Researcher: The target is a cation transporter from Salicibibacter, possibly just one domain of it: MKKIVFEIHPLTCVGCAKKIEDRFYEQSGILAINVYGQLGKILVRYDGSEINIEQLETILAELDYPIISKTTA

The starting antibody Fv, with heavy (HC) and light (LC) chains each numbered sequentially, is: VH: EVQLVESGGGVVQPGGSLRLSCAASGFTFSKFFMSWIRQAPGKGLEWVSGITKSGRSTYYRDSVKGRFTISRDNSRKTLYLQMNSLRAEDTAVYYCARLRRGSDSSPTDSYWGQGTTVTVSS VL: DIVMTQTPLSLPVTPGEPASISCRSNQDLSEDGFPPELEWYLQKPGQSPRLLIYKVSNRASGVPDRFSGSGAGTDFTLRISRVEAEDVGVYYCMQSNDLPYTFGQGTKVDIK

A model of the two together, with the target as the first chain:
């Protein structure tokens, strides 16, 4: 299991965090996702053999959430 | 309603094999990570194995690696645990579980079956 | 593996009294400001475990407000403000920060 924290701009809309979570959970290999919308932080716990960081970044790009920074743990 | 029903427990001699099954209903089985948790008589809970929703990645506690194999059949909504080379310390009630997955926007619950008993004795 | 240690292992109580259970991990469970994936379960006699608390302090659906969770880092506490007879059973903390997921040893809460 691998972990990554993405920073995006803080979320201001109701239900945006749920949309992000639902979209990630559609993918294979997502074990957990936590969206701190007020802080603009997203923690993803994932299986690196089923999904890679580029695919995770693509999800956020498709939802139009530009990534400010990322931190692997 | 979410239901998980385990079966396949029984009494076996050391070195024997059993295959546990867990029938799932009331949710989209293919969307969830699934786990086996066991509880030896008079003892605490021990997570044993887990499997990703696709079934491609499997996880095991060290004490069962190489002896136990978790699998799933998403079309039949069934989780399996093949247990080989059984030892006395594997004696336990085995629970099928859909443990809570991380979500900040929607609370989720943890769902457990009623368990199936495995007894390994000579 | 992350080791979860519960104290006490046995907790006799009188109905109406508060109860407190400690859970300590051998590793910091915080992740860059996110709450740890630290849960509390109750296993009543003859039943499967039920989720009480998730992410340290959030009550699961249908859990009475006399149950509360707190803690950070390596130290976590479950509190019952006024124990009732139906609260008898074994309480477990569990971490799901990392695989393998691990439980504490359990705390048996029983009426004196």
């Amino acid at each position: 299991m691998k972990k990554i924290v993405f920073e995006i701009h803080p979320l201001t809309c109701v239900g945006c965090a749920k949309k992000i979570e639902d979209r990630f959970y559609e993918q294979s290999g997502i074990l957990a996702i936590n969206v701190y919308g007020q802080l603009g932080k997203i923690l993803v716990r994932y299986d690196g053999s089923e999904i890679n960081i580029e695919q995770l970044e693509t999800i956020l790009a498709e939802l139009d959430y530009p990534i400010i920074s990322k931190t692997t743990a | 309603e979410v239901q998980l029903v385990e079966s396949g427990g029984g009494v076996v001699q050391p070195g024997g094999s059993l295959r546990l099954s867990c029938a799932a209903s009331g949710f989209t089985f293919s969307k969830f990570f699934m786990s086996w948790i066991r509880q030896a008589p008079g003892k605490g809970l021990e997570w044993v194995s887990g499997i990703t929703k696709s079934g491609r990645s499997t996880y095991y506690r060290d004490s069962v690696k190489g002896r136990f194999t978790i699998s799933r059949d998403n079309s039949r909504k069934t989780l399996y645990l093949q247990m080989n080379s059984l030892r006395a310390e594997d004696t336990a009630v085995y629970y099928c579980a859909r443990l809570r997955r991380g979500s900040d926007s929607s609370p989720t619950d943890s769902y457990w079956g009623q368990g199936t008993t495995v007894t390994v004795s000579s | 593996d992350i080791v979860m240690t519960q104290t006490p292992l046995s907790l006799p109580v009188t109905p109406g009294e508060p109860a407190s259970i400690s859970c300590r991990s051998n590793q910091d469970l915080s992740e860059d400001g996110f709450p740890p994936e630290l849960e509390w379960y109750l296993q009543k006699p003859g039943q499967s475990p039920r989720l009480l608390i998730y992410k340290v302090s959030n009550r699961a659906s249908g859990v009475p407000d006399r149950f509360s969770g707190s803690g950070a880092g390596t130290d976590f506490t479950l509190r019952i403000s006024r124990v009732e007879a139906e609260d008898v059973g074994v309480y477990y903390c569990m971490q799901s920060n990392d695989l393998p997921y691990t439980f504490g040893q359990g705390t048996k809460v029983d009426i004196k």

Modeller: All structures and outcomes here are computed predictions, with no binding measured.

Researcher: Is the mutant with E to K at LC position 31 a poorer binder than the starting design?

Modeller: Yes, it is predicted to be poorer. In CDR-L1, E31 forms a salt bridge with target K3. Lysine finds no lasting contact, probably because it brings positive charge toward another lysine. The hydrogen bond from LC K55 to target N34 also goes.

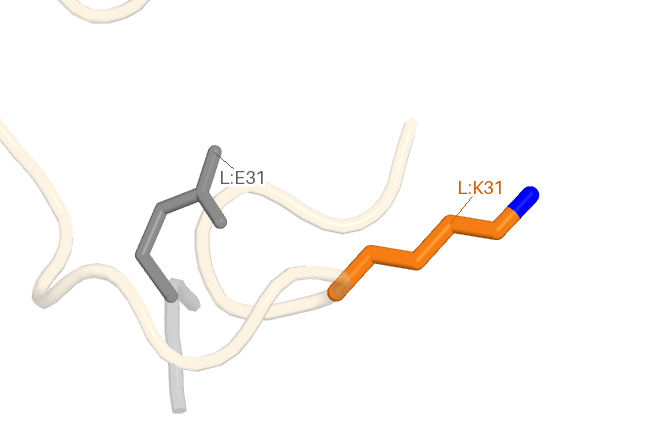
E to K at LC 31, with the old binder overlaid on the new pose and no target residue near enough to draw; close-ups show old side chains gray, new ones orange and target residues blue. Throughout, dashed lines are the polar contacts of just the one model drawn; some don't hold up in repeat predictions, and the text doesn't count them.

Researcher: Does the antibody bind better with S to P at HC position 57?

Modeller: No, far worse in the prediction. This CDR-H2 serine hydrogen-bonds to target loop residues D47, S49 and E50, and also bonds to E50 through its backbone. Proline has neither a hydroxyl nor a backbone NH, which may be why the mutant cannot be placed reliably.

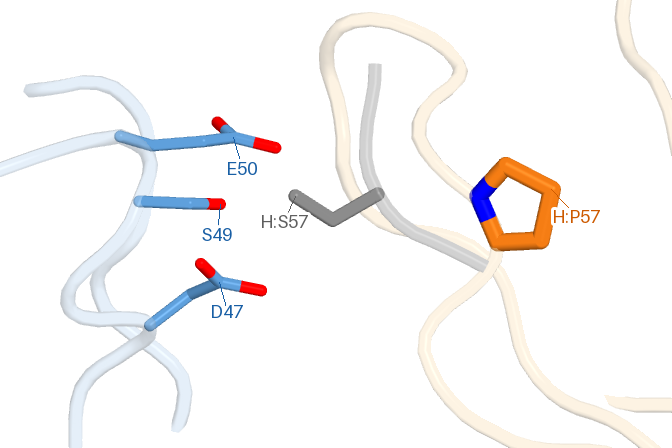
S to P at HC 57, overlaid on the earlier pose, with target D47, S49 and E50.

Researcher: Would you expect D to Y at HC position 104, with N to S at LC position 97, to loosen the hold?

Modeller: Yes, the predicted hold loosens. In CDR-H3, D104 only grazes the target, while tyrosine makes a backbone hydrogen bond with target E21. In CDR-L3, serine keeps the backbone bond to target R45 but loses asparagine's packing against it. Neither swap can be blamed individually.

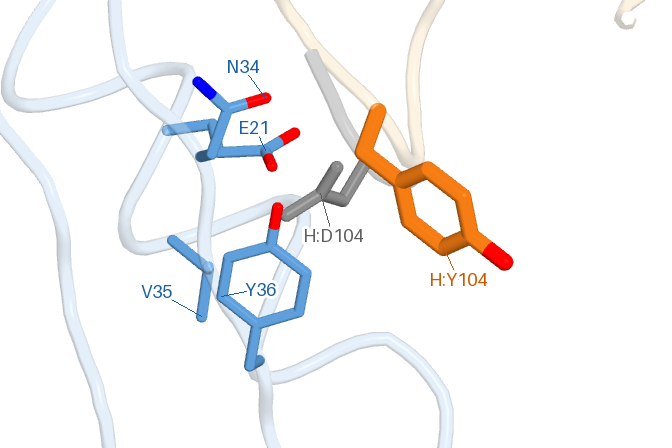
D to Y at HC 104, with target E21, N34, V35 and Y36.

Researcher: Would ordering N to Y at LC position 97, with D to W at LC position 98, give me a better binder?

Modeller: No, the expected binder is far worse. N97 rests on target R45, and D98 lies against target M1 while pairing with K3. The mutant has no trustworthy pose. Two adjacent aromatics may be too bulky, and the salt-bridging acid is gone, but their effects cannot be separated.

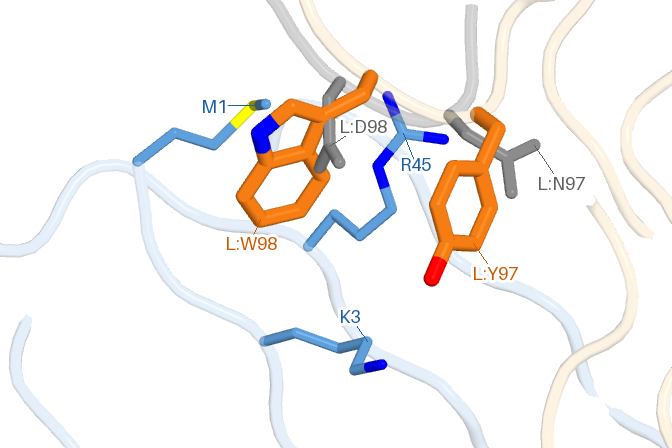
N to Y at LC 97 and D to W at LC 98, with target M1, K3 and R45.

Researcher: Does S to F at LC position 96 make the association less stable?

Modeller: Yes, the modelled association is less stable. Both side chains merely brush target R45, so the ring gains nothing directly. Nearby, LC L99 loses its packing on target M1, while HC K53 and D104 gain some on target Q27 and Y36. These mixed changes leave the cause unclear.

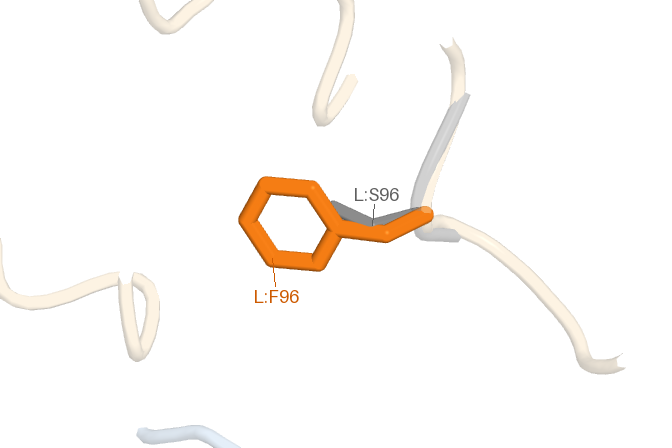
S to F at LC 96, with no target residue near enough to draw.

Researcher: Is S to Q at HC position 57 harmful or helpful?

Modeller: Harmful, by prediction. Glutamine keeps a hydrogen bond to target S49 and leans on D47, but drops serine's bonds to D47 and E50. HC R56 also loses its salt bridge to target E50. The longer side chain seems to upset the fit against this loop.

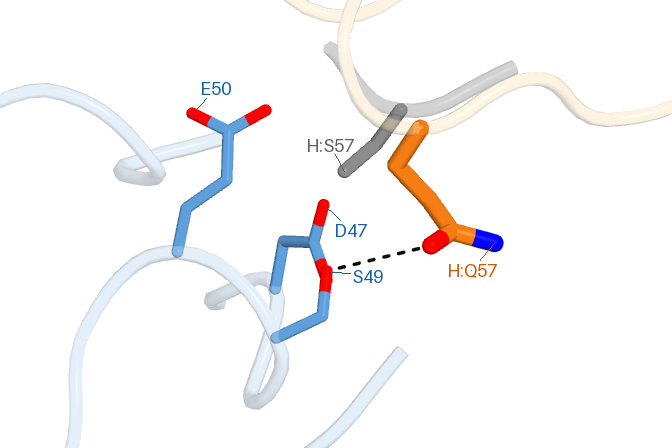
S to Q at HC 57, with target D47, S49 and E50.

Researcher: Is the mutant with L to K at LC position 99 a poorer binder than the running best?

Modeller: Yes, far poorer as modelled. This CDR-L3 leucine sits against target M1, and with lysine no dependable pose emerges. A charge is plausibly unwelcome at this hydrophobic contact.

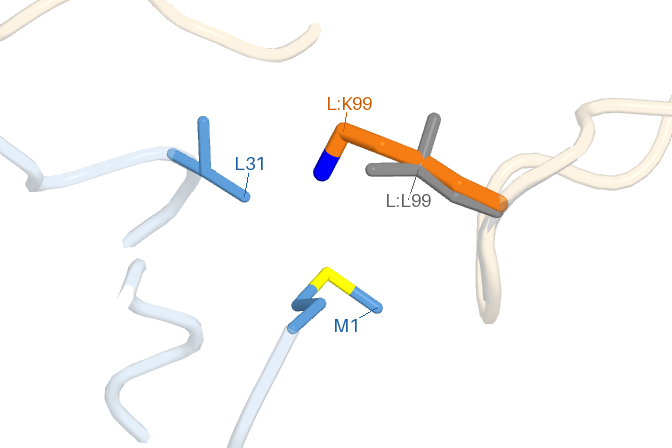
L to K at LC 99, overlaid on the earlier pose, with target M1 and L31.

Researcher: Does it bind better with D to P at LC position 32?

Modeller: No, predicted binding is worse. The aspartate only skims target V5 and K41, and proline makes no consistent contact. The distant salt bridge between HC R56 and target E50 also disappears. Proline may reshape CDR-L1, but the contacts do not settle it.

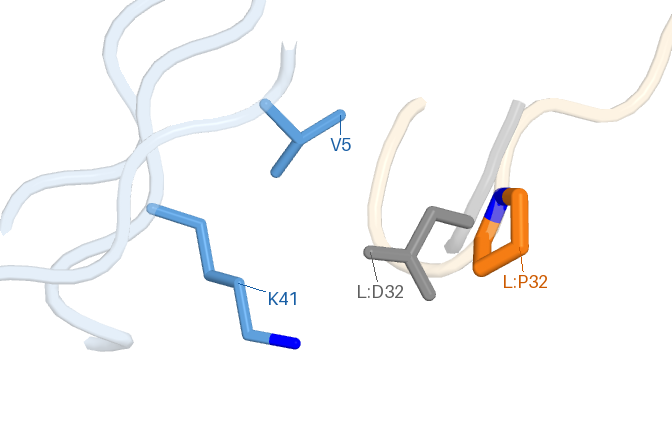
D to P at LC 32, with target V5 and K41.

Researcher: Would you expect K to Q at HC position 53 to loosen the hold?

Modeller: No, it is predicted to tighten it, and this mutant becomes the running best. The CDR-H2 lysine hydrogen-bonds to the backbone of target Y25, E26 and Q27, where a helix ends. Glutamine still packs against target S28 but bonds to the backbone of G29 and I30, and HC S54 gains a backbone bond with S28. An amide can both donate and accept hydrogen bonds, which may suit this exposed backbone.

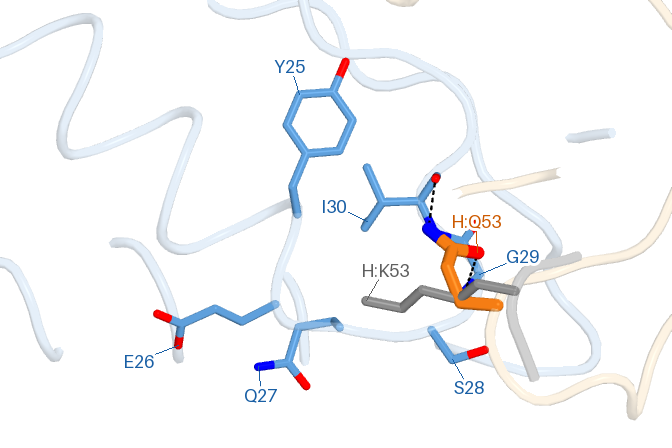
K to Q at HC 53, with target Y25 through I30.

Researcher: Would adding S to M at HC position 57 give me a better binder than I have now?

Modeller: No, a far worse one is predicted. Methionine lies against target D47, S49 and E50 without any of serine's hydrogen bonds, and HC R56 loses its salt bridge to E50. Alongside proline and glutamine, this suggests the site needs both small size and a hydrogen bond donor.

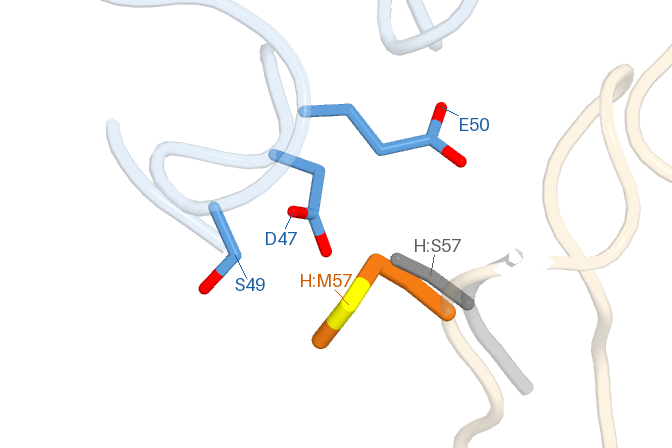
S to M at HC 57, with target D47, S49 and E50.

Researcher: Does G to L at HC position 102 make the association less stable?

Modeller: No, the computed association is more stable, so this swap joins Q53 in the running best. In the preceding design, this CDR-H3 glycine hardly meets the target. Leucine packs against target A32 and makes backbone hydrogen bonds with Y25 and I33. HC D104 now engages target N34, though it also comes near the like charge of E21. HC Q53 gives up its bonds to target G29 and I30, and LC F34 leaves target V5. Leucine probably fills spare room and anchors the loop against the target strand.

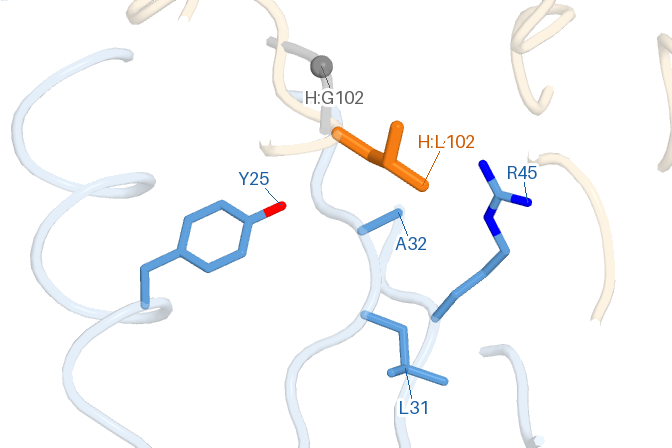
G to L at HC 102, with target Y25, L31, A32 and R45.

Researcher: Is F to Q at LC position 34 harmful or helpful?

Modeller: It is predicted to be very harmful. In the running best, this CDR-L1 ring covers target strand residues K3, L43, V44 and R45. Glutamine packs only on target Y36, and HC D104 loses a bond to the backbone of target V35. The patch apparently needs a broad nonpolar surface.

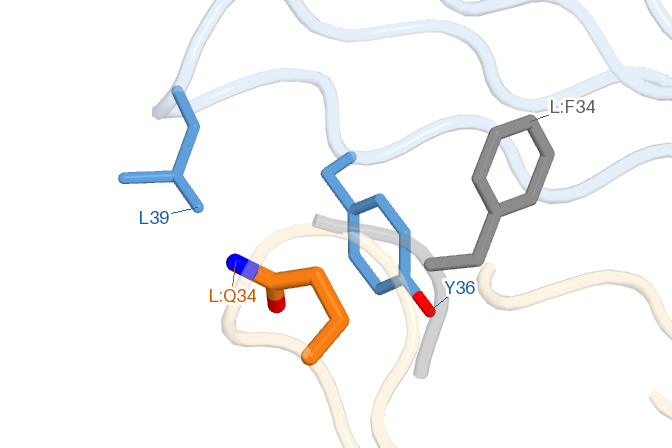
F to Q at LC 34, with the old binder overlaid on the new pose, beside target Y36 and L39.

Researcher: Is the mutant with R to K at HC position 56 and D to N at HC position 104 a poorer binder than the running best?

Modeller: No, it is a better predicted binder, and both swaps carry forward. Lysine trades arginine's salt bridge with target E50 for packing against it. Asparagine keeps hydrogen bonds with target E21, N34 and V35 while removing the negative charge beside E21. HC S103 also gains packing on target I33. Relieved repulsion is a plausible reason, but neither swap appears alone.

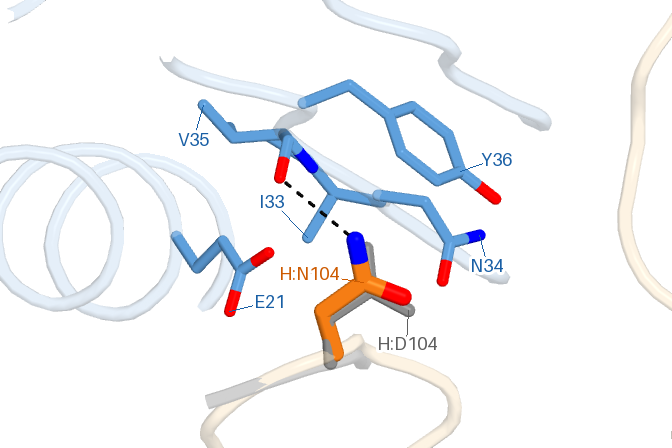
D to N at HC 104, with target E21 and I33 through Y36.

Researcher: Does it bind better with R to E at HC position 101 and D to Y at LC position 98?

Modeller: No, far worse in the model. R101 rests on target Y25, whereas glutamate holds no contact. D98 by now scarcely reaches target M1 and R45, and tyrosine does pack on R45. However, the pose shifts, pulling HC F33 off target L31 and HC L102 off A32. Acid may be unwelcome near target E21 and E26, though either swap could be responsible.

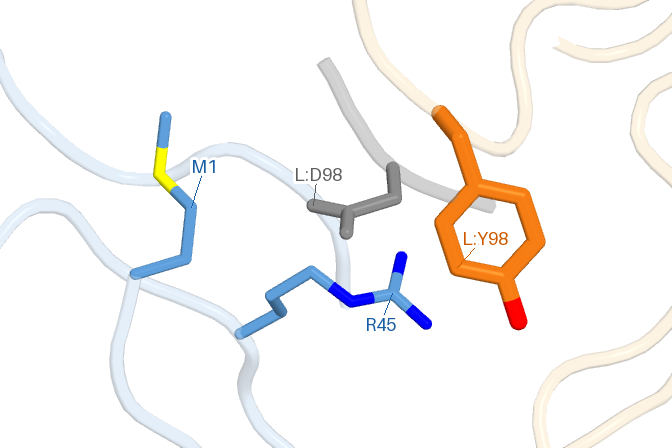
D to Y at LC 98, with target M1 and R45.

Researcher: Would you expect D to E at LC position 98 to loosen the hold?

Modeller: No, the predicted hold is about the same, so the running best stays. Both acids only brush target M1 and R45, and the extra methylene adds no contact.

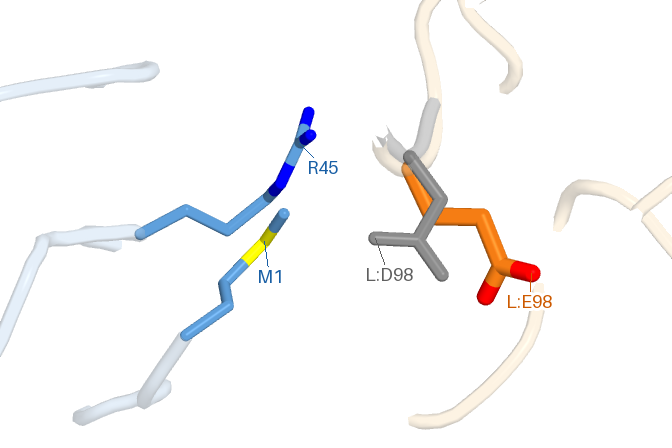
D to E at LC 98, with target M1 and R45.

Researcher: Which design is best overall?

Modeller: The one with four HC swaps: K to Q at 53, R to K at 56, G to L at 102 and D to N at 104. It is predicted to bind far better than the start, with a confidently modelled interface: VH: EVQLVESGGGVVQPGGSLRLSCAASGFTFSKFFMSWIRQAPGKGLEWVSGITQSGKSTYYRDSVKGRFTISRDNSRKTLYLQMNSLRAEDTAVYYCARLRRLSNSSPTDSYWGQGTTVTVSS VL: DIVMTQTPLSLPVTPGEPASISCRSNQDLSEDGFPPELEWYLQKPGQSPRLLIYKVSNRASGVPDRFSGSGAGTDFTLRISRVEAEDVGVYYCMQSNDLPYTFGQGTKVDIK

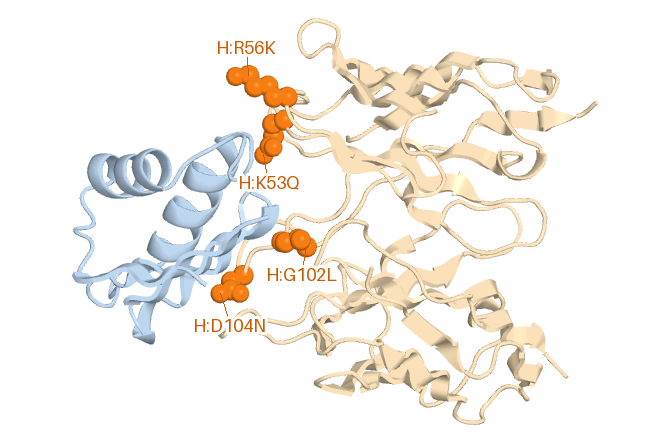
The final complex, with the target pale blue, the binder pale orange and side chains that differ from the start as orange spheres.

Researcher: What does this target want from a binder?

Modeller: In CDR-H2, the predictions favor a small serine at HC 57, bonding to target D47 and E50, and glutamine at HC 53 against the backbone around target S28. In CDR-H3, they favor leucine at HC 102 on target A32. Neutral asparagine at HC 104 beside target E21 and arginine at HC 101 on target Y25 also look suitable, though that evidence comes from paired swaps.

On the LC, they favor an acid at 31 for target K3, phenylalanine at 34 over the strand around target L43, and hydrophobic leucine at 99, which ends up on target L31. Either acid serves at LC 98.

They disfavor proline or long side chains at HC 57, proline at LC 32, lysine at LC 31 or 99, and a polar replacement for LC F34. Every mutant with a new aromatic at LC 96 to 98 also fares worse, although most carry a second swap.